Engineer: The target is the translesion error-prone DNA polymerase V autoproteolytic subunit from Spirosoma.

Target sequence: MIDSLDPIPAENIFRLDPKRRQAIPYFSAQVQAGFPSPADNIIETSLNLQDLCVAHPDCTYFVKATGESMLGDYIFPGSILVVDSAIPIEMGNVVVCWLNGDCCVKRFLRVGKMIILEPSNENYSPIYVHKDRDTFRVLGVVTYVVSKPPRYVRPD

Starting minibinder: NEEEYEKIIEKFREILRKLVKENKKEEKKIKKNGKNGKLKEKLKRLRKKFSRKARRILYKLMEELEEAGMDSDEIVKDADKMEKEAEKELEE

Modelled complex:
Amino acid sequence: MIDSLDPIPAENIFRLDPKRRQAIPYFSAQVQAGFPSPADNIIETSLNLQDLCVAHPDCTYFVKATGESMLGDYIFPGSILVVDSAIPIEMGNVVVCWLNGDCCVKRFLRVGKMIILEPSNENYSPIYVHKDRDTFRVLGVVTYVVSKPPRYVRPD
Amino acid sequence: NEEEYEKIIEKFREILRKLVKENKKEEKKIKKNGKNGKLKEKLKRLRKKFSRKARRILYKLMEELEEAGMDSDEIVKDADKMEKEAEKELEE
């Protein structure tokens, strides 16, 4: 039986370091068209990955995901979650939260007055948060997921 | 009251039973027309689609029971029971 919570260890939660910034060159968005033009190969500007992905640096955490409960939202074991605590939580957000001393990543749903933490994987069951019995706190909303692609596909 | 709760539960039991029936019909189509490697992948996608739809139906059931005044612990218990019944019927 698969544990519905799929907890994230505390050592996988990181506070953003706002003092360390590195500008990274980027090409224009035409790369996805599949055929570079002379204009597509010109570096038009530099981006700091922090500026691209982090709207609220003082309220942002990086969280290294574990487990497979959120595969349907492209969150894999080892994915880095950009978690923003300044964003108001809304229905359908993917959140990192604290439930009874454990940290996890789930989709936040409200059904009437009930809070449901929904996995994005059919093999996992929803978690029903009981206001009278559970200690529940949202760390923040997941705004970006950074995943390392596999190096190659192994034949089976 | 109990009569209102049972009316809601039966309503959603019927909706879910129809979903199971539709899923079994589509499963038979896939098995008739499927090629070996593609068959497993198509059946997996069908199961995913069923699970998503069934879960949304159960959430609507839970919402209606709450609006009718049912206790939240009983709502979860009834939703879990209905989910298990649907999974059992799907396997038959």
């Amino acid at each position: 039986m698969i544990d519905s919570l799929d907890p994230i260890p505390a050592e996988n939660i990181f506070r953003l370091d706002p003092k360390r910034r590195q500008a990274i060159p980027y090409f224009s968005a035409q790369v996805q068209a599949g055929f570079p033009s002379p204009a597509d190969n010109i570096i038009e500007t530099s981006l700091n990955l922090q500026d691209l992905c982090v709207a609220h640096p003082d309220c942002t955490y990086f969280v290294k995901a574990t487990g497979e409960s959120m595969l349907g939202d492209y969150i894999f074991p080892g994915s880095i979650l950009v978690v923003d605590s300044a964003i108001p939580i809304e229905m359908g957000n993917v959140v990192v939260c604290w439930l009874n001393g454990d940290c996890c990543v789930k989709r936040f749903l409200r059904v009437g007055k009930m809070i449901i933490l929904e996995p994005s994987n059919e093999n996992y069951s929803p978690i029903y948060v009981h206001k009278d019995r559970d200690t529940f706190r949202v760390l923040g909303v997941v705004t970006y997921v950074v995943s390392k692609p596999p190096r190659y596909v192994r034949p089976d | 009251n109990e009569e209102e709760y049972e009316k809601i539960i039966e309503k959603f039991r019927e909706i879910l039973r129809k979903l199971v029936k539709e899923n079994k019909k589509e499963e038979k189509k896939i098995k008739k027309n499927g090629k070996n490697g593609k068959l497993k992948e198509k059946l997996k996608r069908l199961r995913k689609k069923f699970s998503r739809k069934a879960r949304r139906i159960l959430y609507k059931l839970m919402e209606e029971l709450e609006e009718a005044g049912m206790d939240s612990d009983e709502i979860v218990k009834d939703a879990d029971k209905m989910e298990k019944e649907a999974e059992k019927e799907l396997e038959e």

Analyst: All structures and outcomes here are computed predictions, not measurements.

Engineer: The first design swaps the binder's E83, in helix 3, which has no steady target contact. Is E83F predicted to bind more strongly?

Analyst: No, it appears comparable. F83 finds no partner either, and binder S72 slips off target M114. The starting design remains the template.

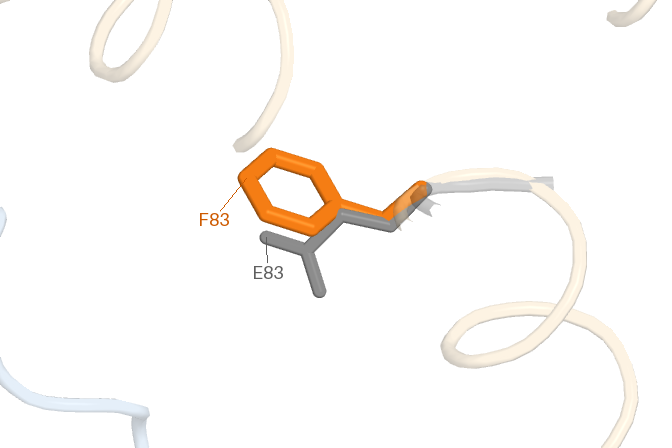
E83F, with no target residue near enough to draw; close-ups show old side chains in gray, new ones in orange and target residues in blue. Dashes in these pictures mark polar contacts in a single prediction; the description keeps to bonds found in a majority of the models.

Engineer: Next come K48L, S51P, R52Y and E66T in helix 2. K48 rests on target E122, and E66 lies against target G112 and K113, hydrogen-bonding to the latter's backbone. S51 and R52 have no stable partners. Does this strengthen binding?

Analyst: No, predicted binding weakens, with no reliable placement on the target. Proline may disrupt the helix, but the swaps aren't separated.

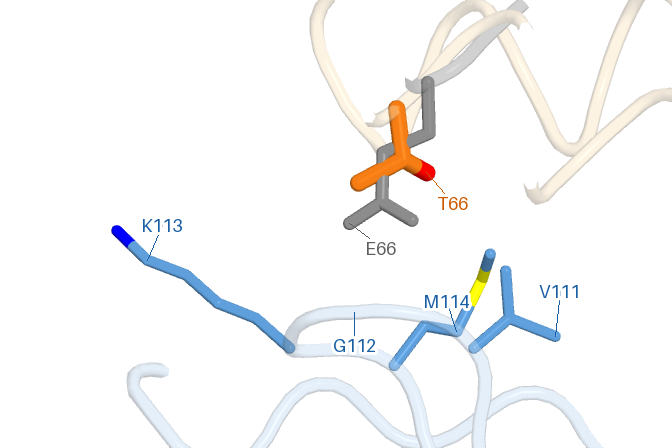
E66T beside target V111, G112, K113 and M114.

Engineer: What about K48R, Y59K, M62V and V76F? Y59 sits against target L109, V111, I116 and E118, hydrogen-bonding to E118. M62 covers target M114 and Y128, and V76 also meets Y128. Does recognition improve?

Analyst: No, predicted recognition worsens sharply, and the docking is uncertain. Putting a charged lysine against that largely hydrophobic patch is one plausible cause.

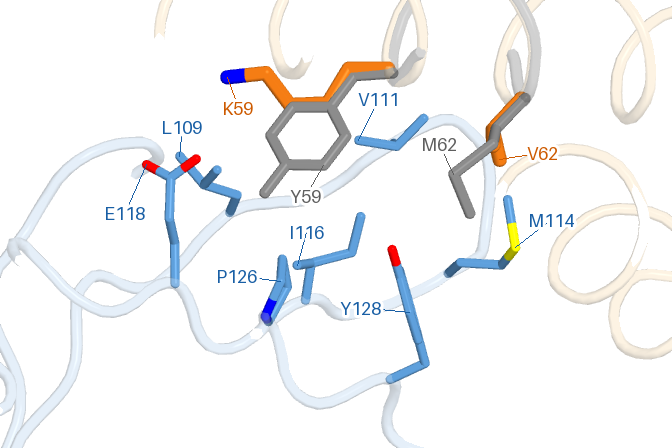
Y59K and M62V laid onto the template's pose, with target L109, V111, M114, I116, E118, P126 and Y128.

Engineer: Take R55V, R56K, D73K and V76L. R55 leans on target P126, while R56 has no regular contact. D73 hydrogen-bonds to target H130 and forms a salt bridge with R133. Where does this land relative to the template?

Analyst: Far below it, with no dependable pose predicted. Lysine at 73 could repel R133, and valine at 55 may lack reach, though neither is tested alone.

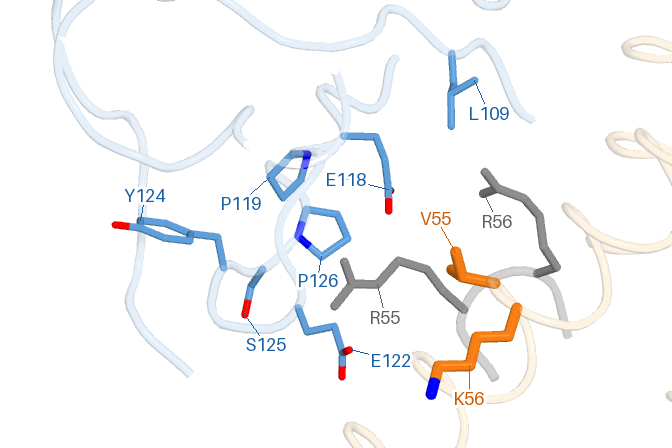
R55V and R56K near target E118, P119, E122 and P126.

Engineer: Do K48H, S51T, E66D and D73T leave binding intact? These revisit the residues facing target E122, K113 and R133, plus the unengaged S51.

Analyst: Yes, it is essentially untouched in the prediction. H48 hydrogen-bonds to target E122 and N123, T51 meets target M1, and binder R52 pairs with E122. D66 loses the backbone bond, T73 keeps target H130 but loses the salt bridge, and binder Y59 and S72 shed some packing. Gains and losses may cancel.

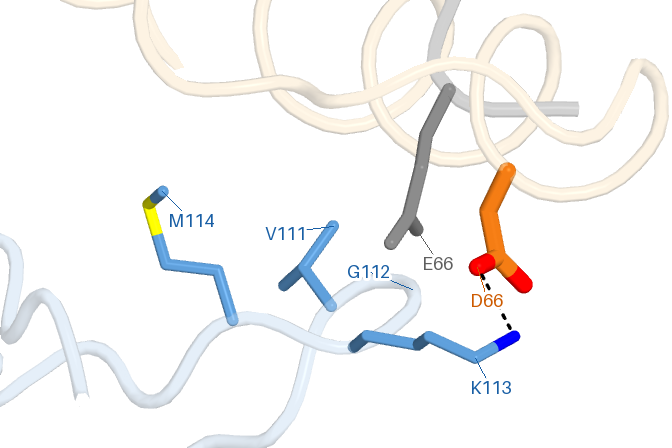
E66D beside target V111, G112, K113 and M114.

Engineer: E66 bonds to target K113's backbone, and D78 in helix 3 has no lasting contact. True or false: E66Q with D78T would boost affinity.

Analyst: False; predicted affinity stays level. Glutamine's amide can donate and accept hydrogen bonds, and Q66 engages the backbone of both target V111 and K113. That brings no clear gain here. T78 stays unengaged, and binder S72 leaves target M114.

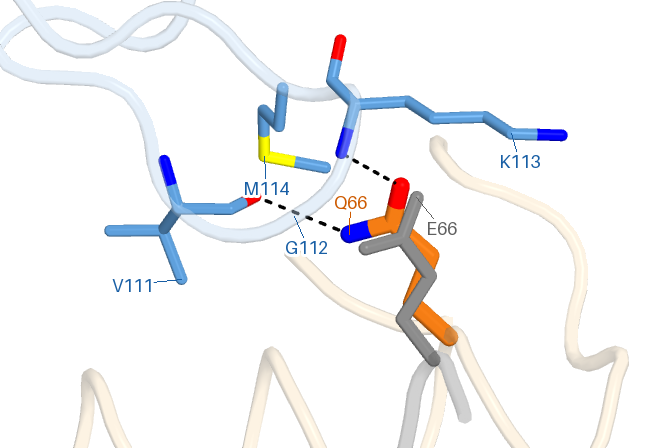
E66Q with target V111, G112, K113 and M114.

Engineer: Y59 has its ring on the hydrophobic patch and a hydrogen bond to target E118. Is Y59F predicted to bind more strongly?

Analyst: No, it appears to bind far more weakly, without a trustworthy pose. Only the hydroxyl is removed, which suggests that its bond to E118 anchors the interface and the ring alone is insufficient.

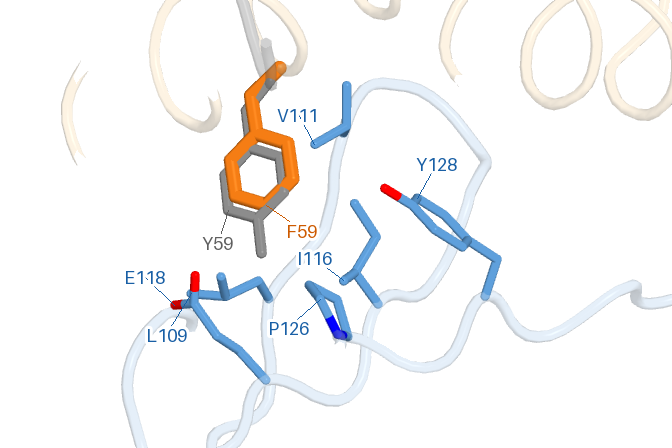
Y59F among target L109, V111, I116, E118, P126 and Y128.

Engineer: Now E27Y, L61M, E66Q and V76I. E27 in helix 1 and L61 in helix 2 don't steadily touch the target. E66 lies on target G112 and K113, and V76 on Y128. Does this strengthen binding?

Analyst: Yes, predicted binding strengthens, and this becomes the template. Q66 bonds to the backbone of target V111 and K113. Both Q66 and I76 pack against target M114, although binder S72 leaves it. Y27 and M61 stay unengaged. Better coverage of M114 may help, but no swap earns individual credit, and E66Q brought no gain alongside D78T.

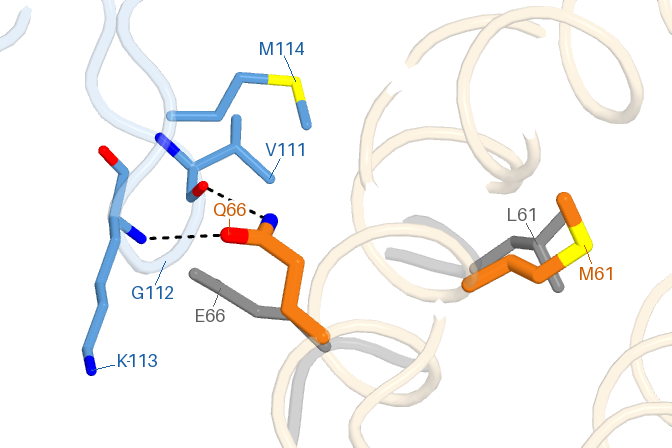
E66Q and L61M, with target V111, G112, K113 and M114.

Engineer: In this template, R55 rests on target P126 and bonds to Y124's backbone, while D73 pairs with target R133. Do R55P and D73Y improve recognition?

Analyst: No, predicted recognition is much worse, and no convincing pose emerges. Proline cannot supply arginine's hydrogen bond and probably strains helix 2. Tyrosine removes the charge at 73, though an earlier design tolerated that with the smaller threonine.

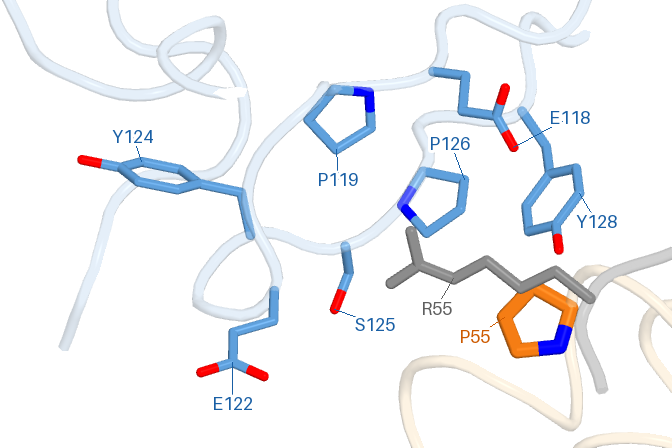
R55P near target E118, P119, Y124 and P126.

Engineer: E63 only grazes target V111 and G112, while I76 sits on target M114 and Y128. Where does the design with E63R and I76R land?

Analyst: Far below the template, with its predicted placement unresolved. Arginine at 76 would force a long, charged group against methionine and an aromatic ring, a likely poor fit. E63R may contribute too.

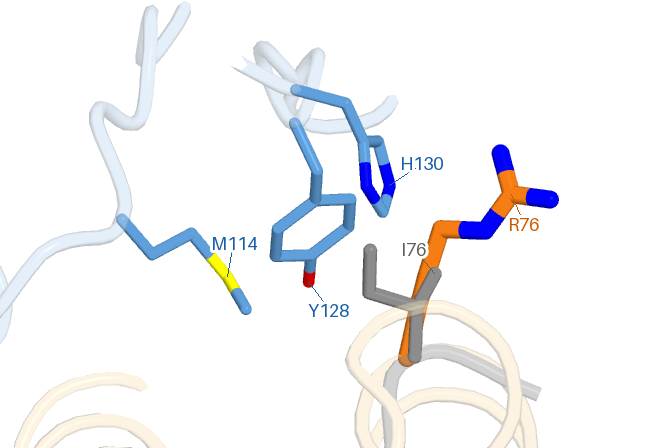
I76R facing target M114, Y128 and H130.

Engineer: E83 still has no steady partner. On the current template, does E83F leave binding intact?

Analyst: Yes, and predicted binding improves, so F83 is carried forward. Its ring now packs against target M1, a suitable nonpolar partner. Binder D80 gains a hydrogen bond to target Y128, while R55 loses its bond to target Y124. The same swap was neutral at the start, so its benefit seems to depend on the surrounding sequence.

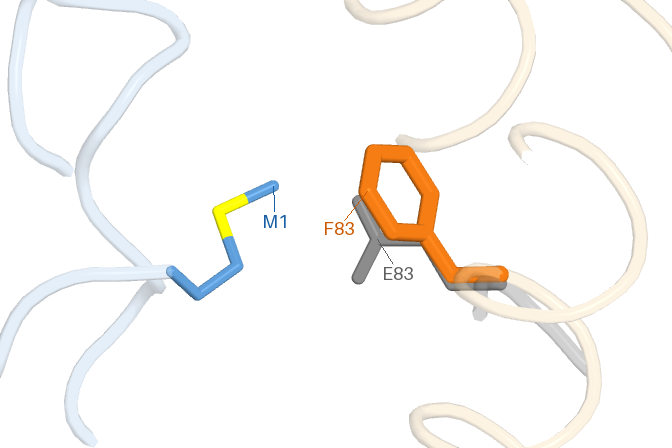
E83F beside target M1.

Engineer: K44 brushes target E122, R55 lies on P126, E63 skims V111 and G112, and D80 bonds to Y128. True or false: K44R, R55E, E63D and D80N would boost affinity.

Analyst: False; predicted affinity drops steeply, leaving no credible pose. R55E is the most drastic chemical change, placing a negative charge near target E118. Repulsion is plausible, but the other swaps could share the blame.

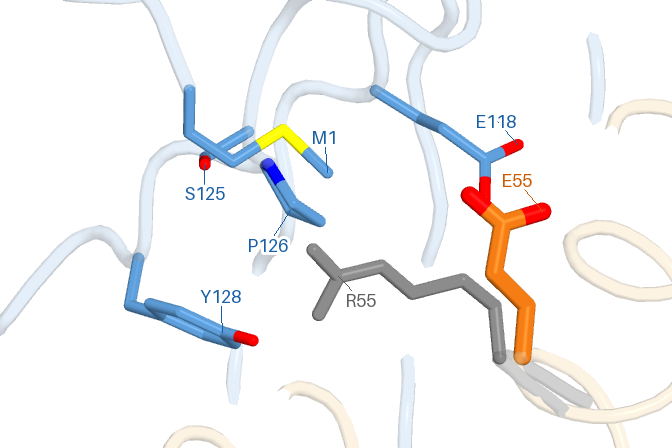
R55E laid onto the template's pose, with target M1, E118, S125, P126 and Y128.

Engineer: S51 has no consistent contact, and I76 covers target M114 and Y128. Is the design with S51V and I76V predicted to bind more strongly?

Analyst: Yes, it appears stronger and becomes the template. V51 packs against target E122, and V76 keeps both partners. Binder R47 now lies on E122 and bonds to its backbone, and R55 bonds to target P119's backbone, while D80 releases Y128. Helix 2 may be seating better against this loop, though the swaps aren't tested separately.

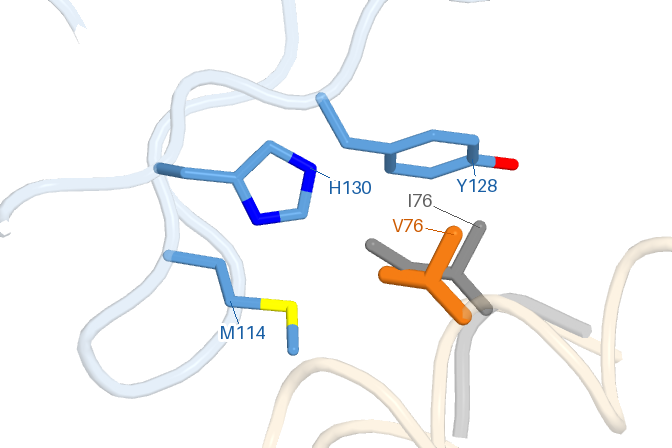
I76V with target M114, Y128 and H130.

Engineer: Consider K48H, E63R, Q66R and D73H. K48 meets target E122, E63 is at the interface's fringe, Q66 bonds to the backbone of target V111 and K113, and D73 holds target H130 and R133. Does this strengthen binding?

Analyst: No, predicted binding gets much weaker, and the binder has no well-defined position. The swaps remove acids and add positive charge near target K113, which may be unfavorable. H48 appeared in a tolerated design, so it is a less likely cause.

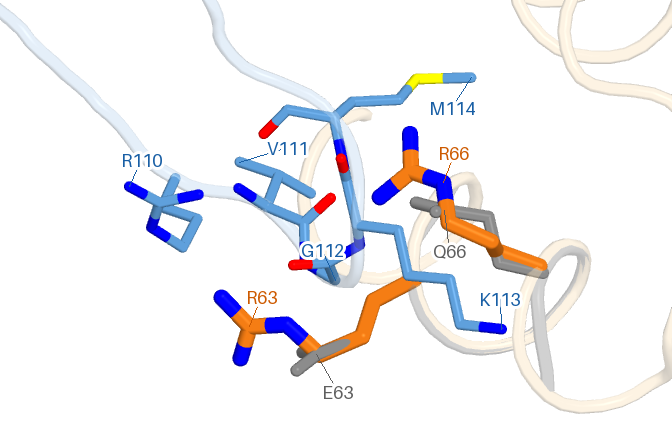
Q66R and E63R laid onto the template's pose, with target R110, V111, G112, K113 and M114.

Engineer: Next are V51K, M62V, S72W and E87L. V51 touches target E122, M62 covers M114 and Y128, S72 hardly reaches M114, and E87 rests on M1. Does recognition improve?

Analyst: No, predicted recognition worsens, and the pose shifts. K51 forms a salt bridge with target E122, V62 keeps its partners, and W72 spreads across target M114, Y128, V129 and H130. Binder Y59 and E63 gain packing too. However, L87 loses target M1, R47 leaves target E122, and R55 loses its bond to target P119. The bulky tryptophan may tilt the binder off that loop.

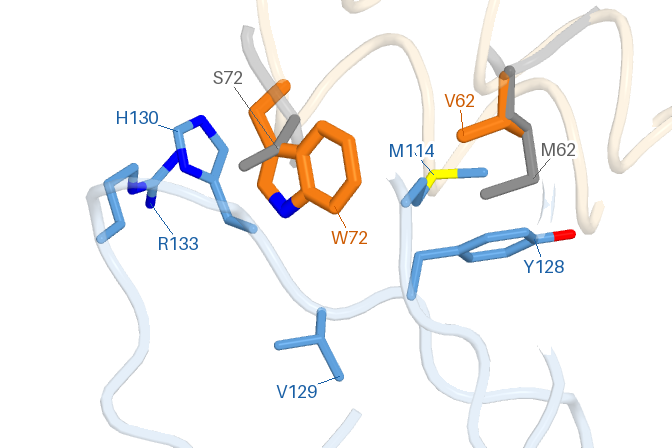
S72W and M62V, with the old binder laid onto the new pose, beside target M114, Y128, V129, H130 and R133.

Engineer: In the template, M62 packs against target M114 and Y128. Where does M62P alone land?

Analyst: Far below, with no secure pose predicted. Valine could still make those contacts, so proline probably harms the backbone, distorting helix 2 between Y59 and Q66.

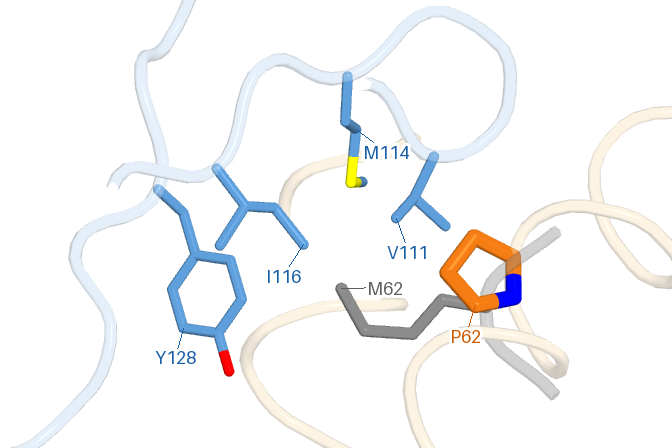
M62P laid onto the template's pose, with target V111, M114, I116 and Y128.

Engineer: E6 and F12 sit in helix 1, neither in steady contact with the target. Do E6R and F12H leave binding intact?

Analyst: Yes, predicted binding is essentially unchanged. Neither new residue engages the target, consistent with this helix lying outside the interface. The template stays.

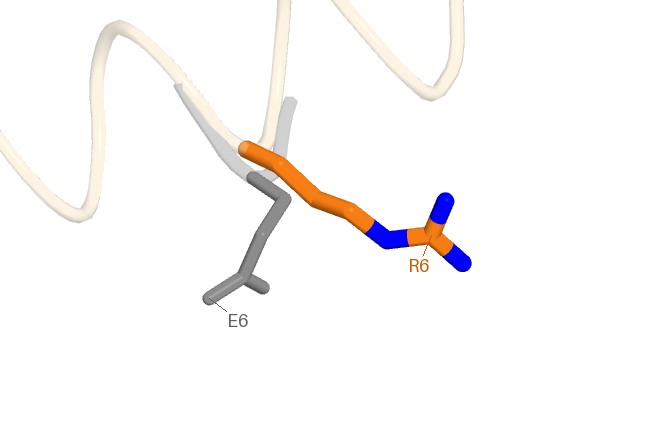
E6R, with no target residue close enough to draw.

Engineer: F83 lies against target M1. True or false: F83V would boost affinity.

Analyst: False; predicted affinity stays level, and F83 is kept. V83 loses target M1, and binder M62 and V76 lose target M114, while R47 gains a hydrogen bond to target N123. The ring's contact therefore seems dispensable here, and may not fully explain the earlier gain from E83F.

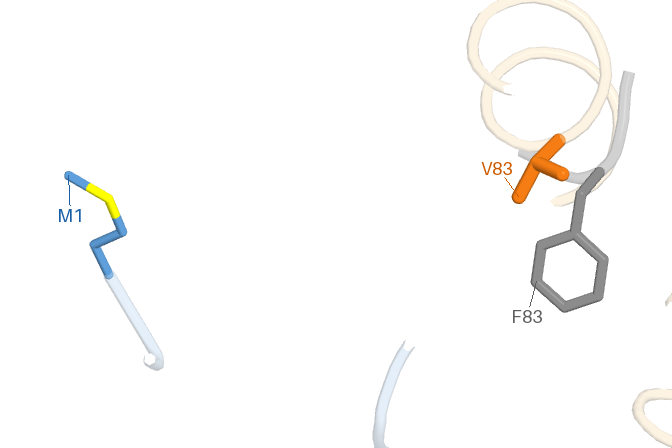
F83V beside target M1.

Engineer: Which design is best overall?

Analyst: The template carrying E27Y, S51V, L61M, E66Q and E83F, with position 76 back to valine. It is predicted to bind far better than the start, with a confidently modelled interface.

Final sequence: NEEEYEKIIEKFREILRKLVKENKKEYKKIKKNGKNGKLKEKLKRLRKKFVRKARRILYKMMEELQEAGMDSDEIVKDADKMFKEAEKELEE

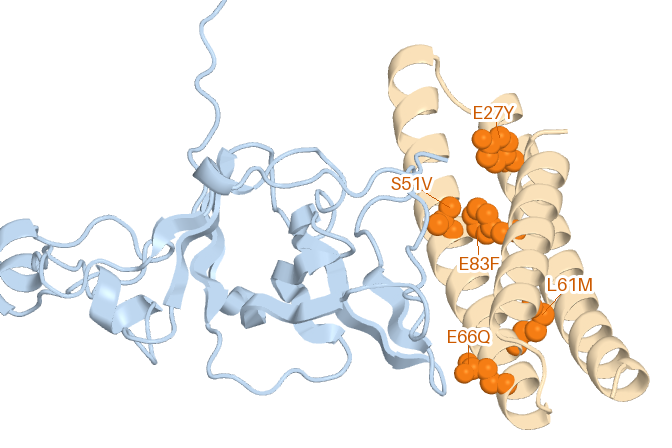
The final complex, with the target pale blue, the binder pale orange and side chains that differ from the start as orange spheres.

Engineer: What does this target want from a binder?

Analyst: The predictions favor intact helices 2 and 3 against the target's strands and loops. The clearest requirement is tyrosine at 59, with its ring on target L109, V111 and I116 and its hydroxyl bonded to E118. Binder M62, I75 and V76 supply moderate-sized hydrophobic side chains around target M114, with M62 and V76 also meeting Y128. Isoleucine suits 76 too.

Around that core, they favor arginine at 55, which in the final model bonds to the backbone of target P119, N121 and Y124. Binder R47, K48 and a compact V51 meet target E122, and Q66 bonds to the backbone of target V111 and K113. Aspartate at 73 complements target H130 and R133, although threonine is tolerated in one combination. Binder F83 and E87 meet target M1, but the ring appears replaceable.

The changes to avoid are losing Y59's hydroxyl and putting proline in helix 2. On less direct evidence, from combined swaps, the predictions also disfavor replacing R55, placing positive charge at 59, 63, 66, 73 or 76, and adding bulk at 72.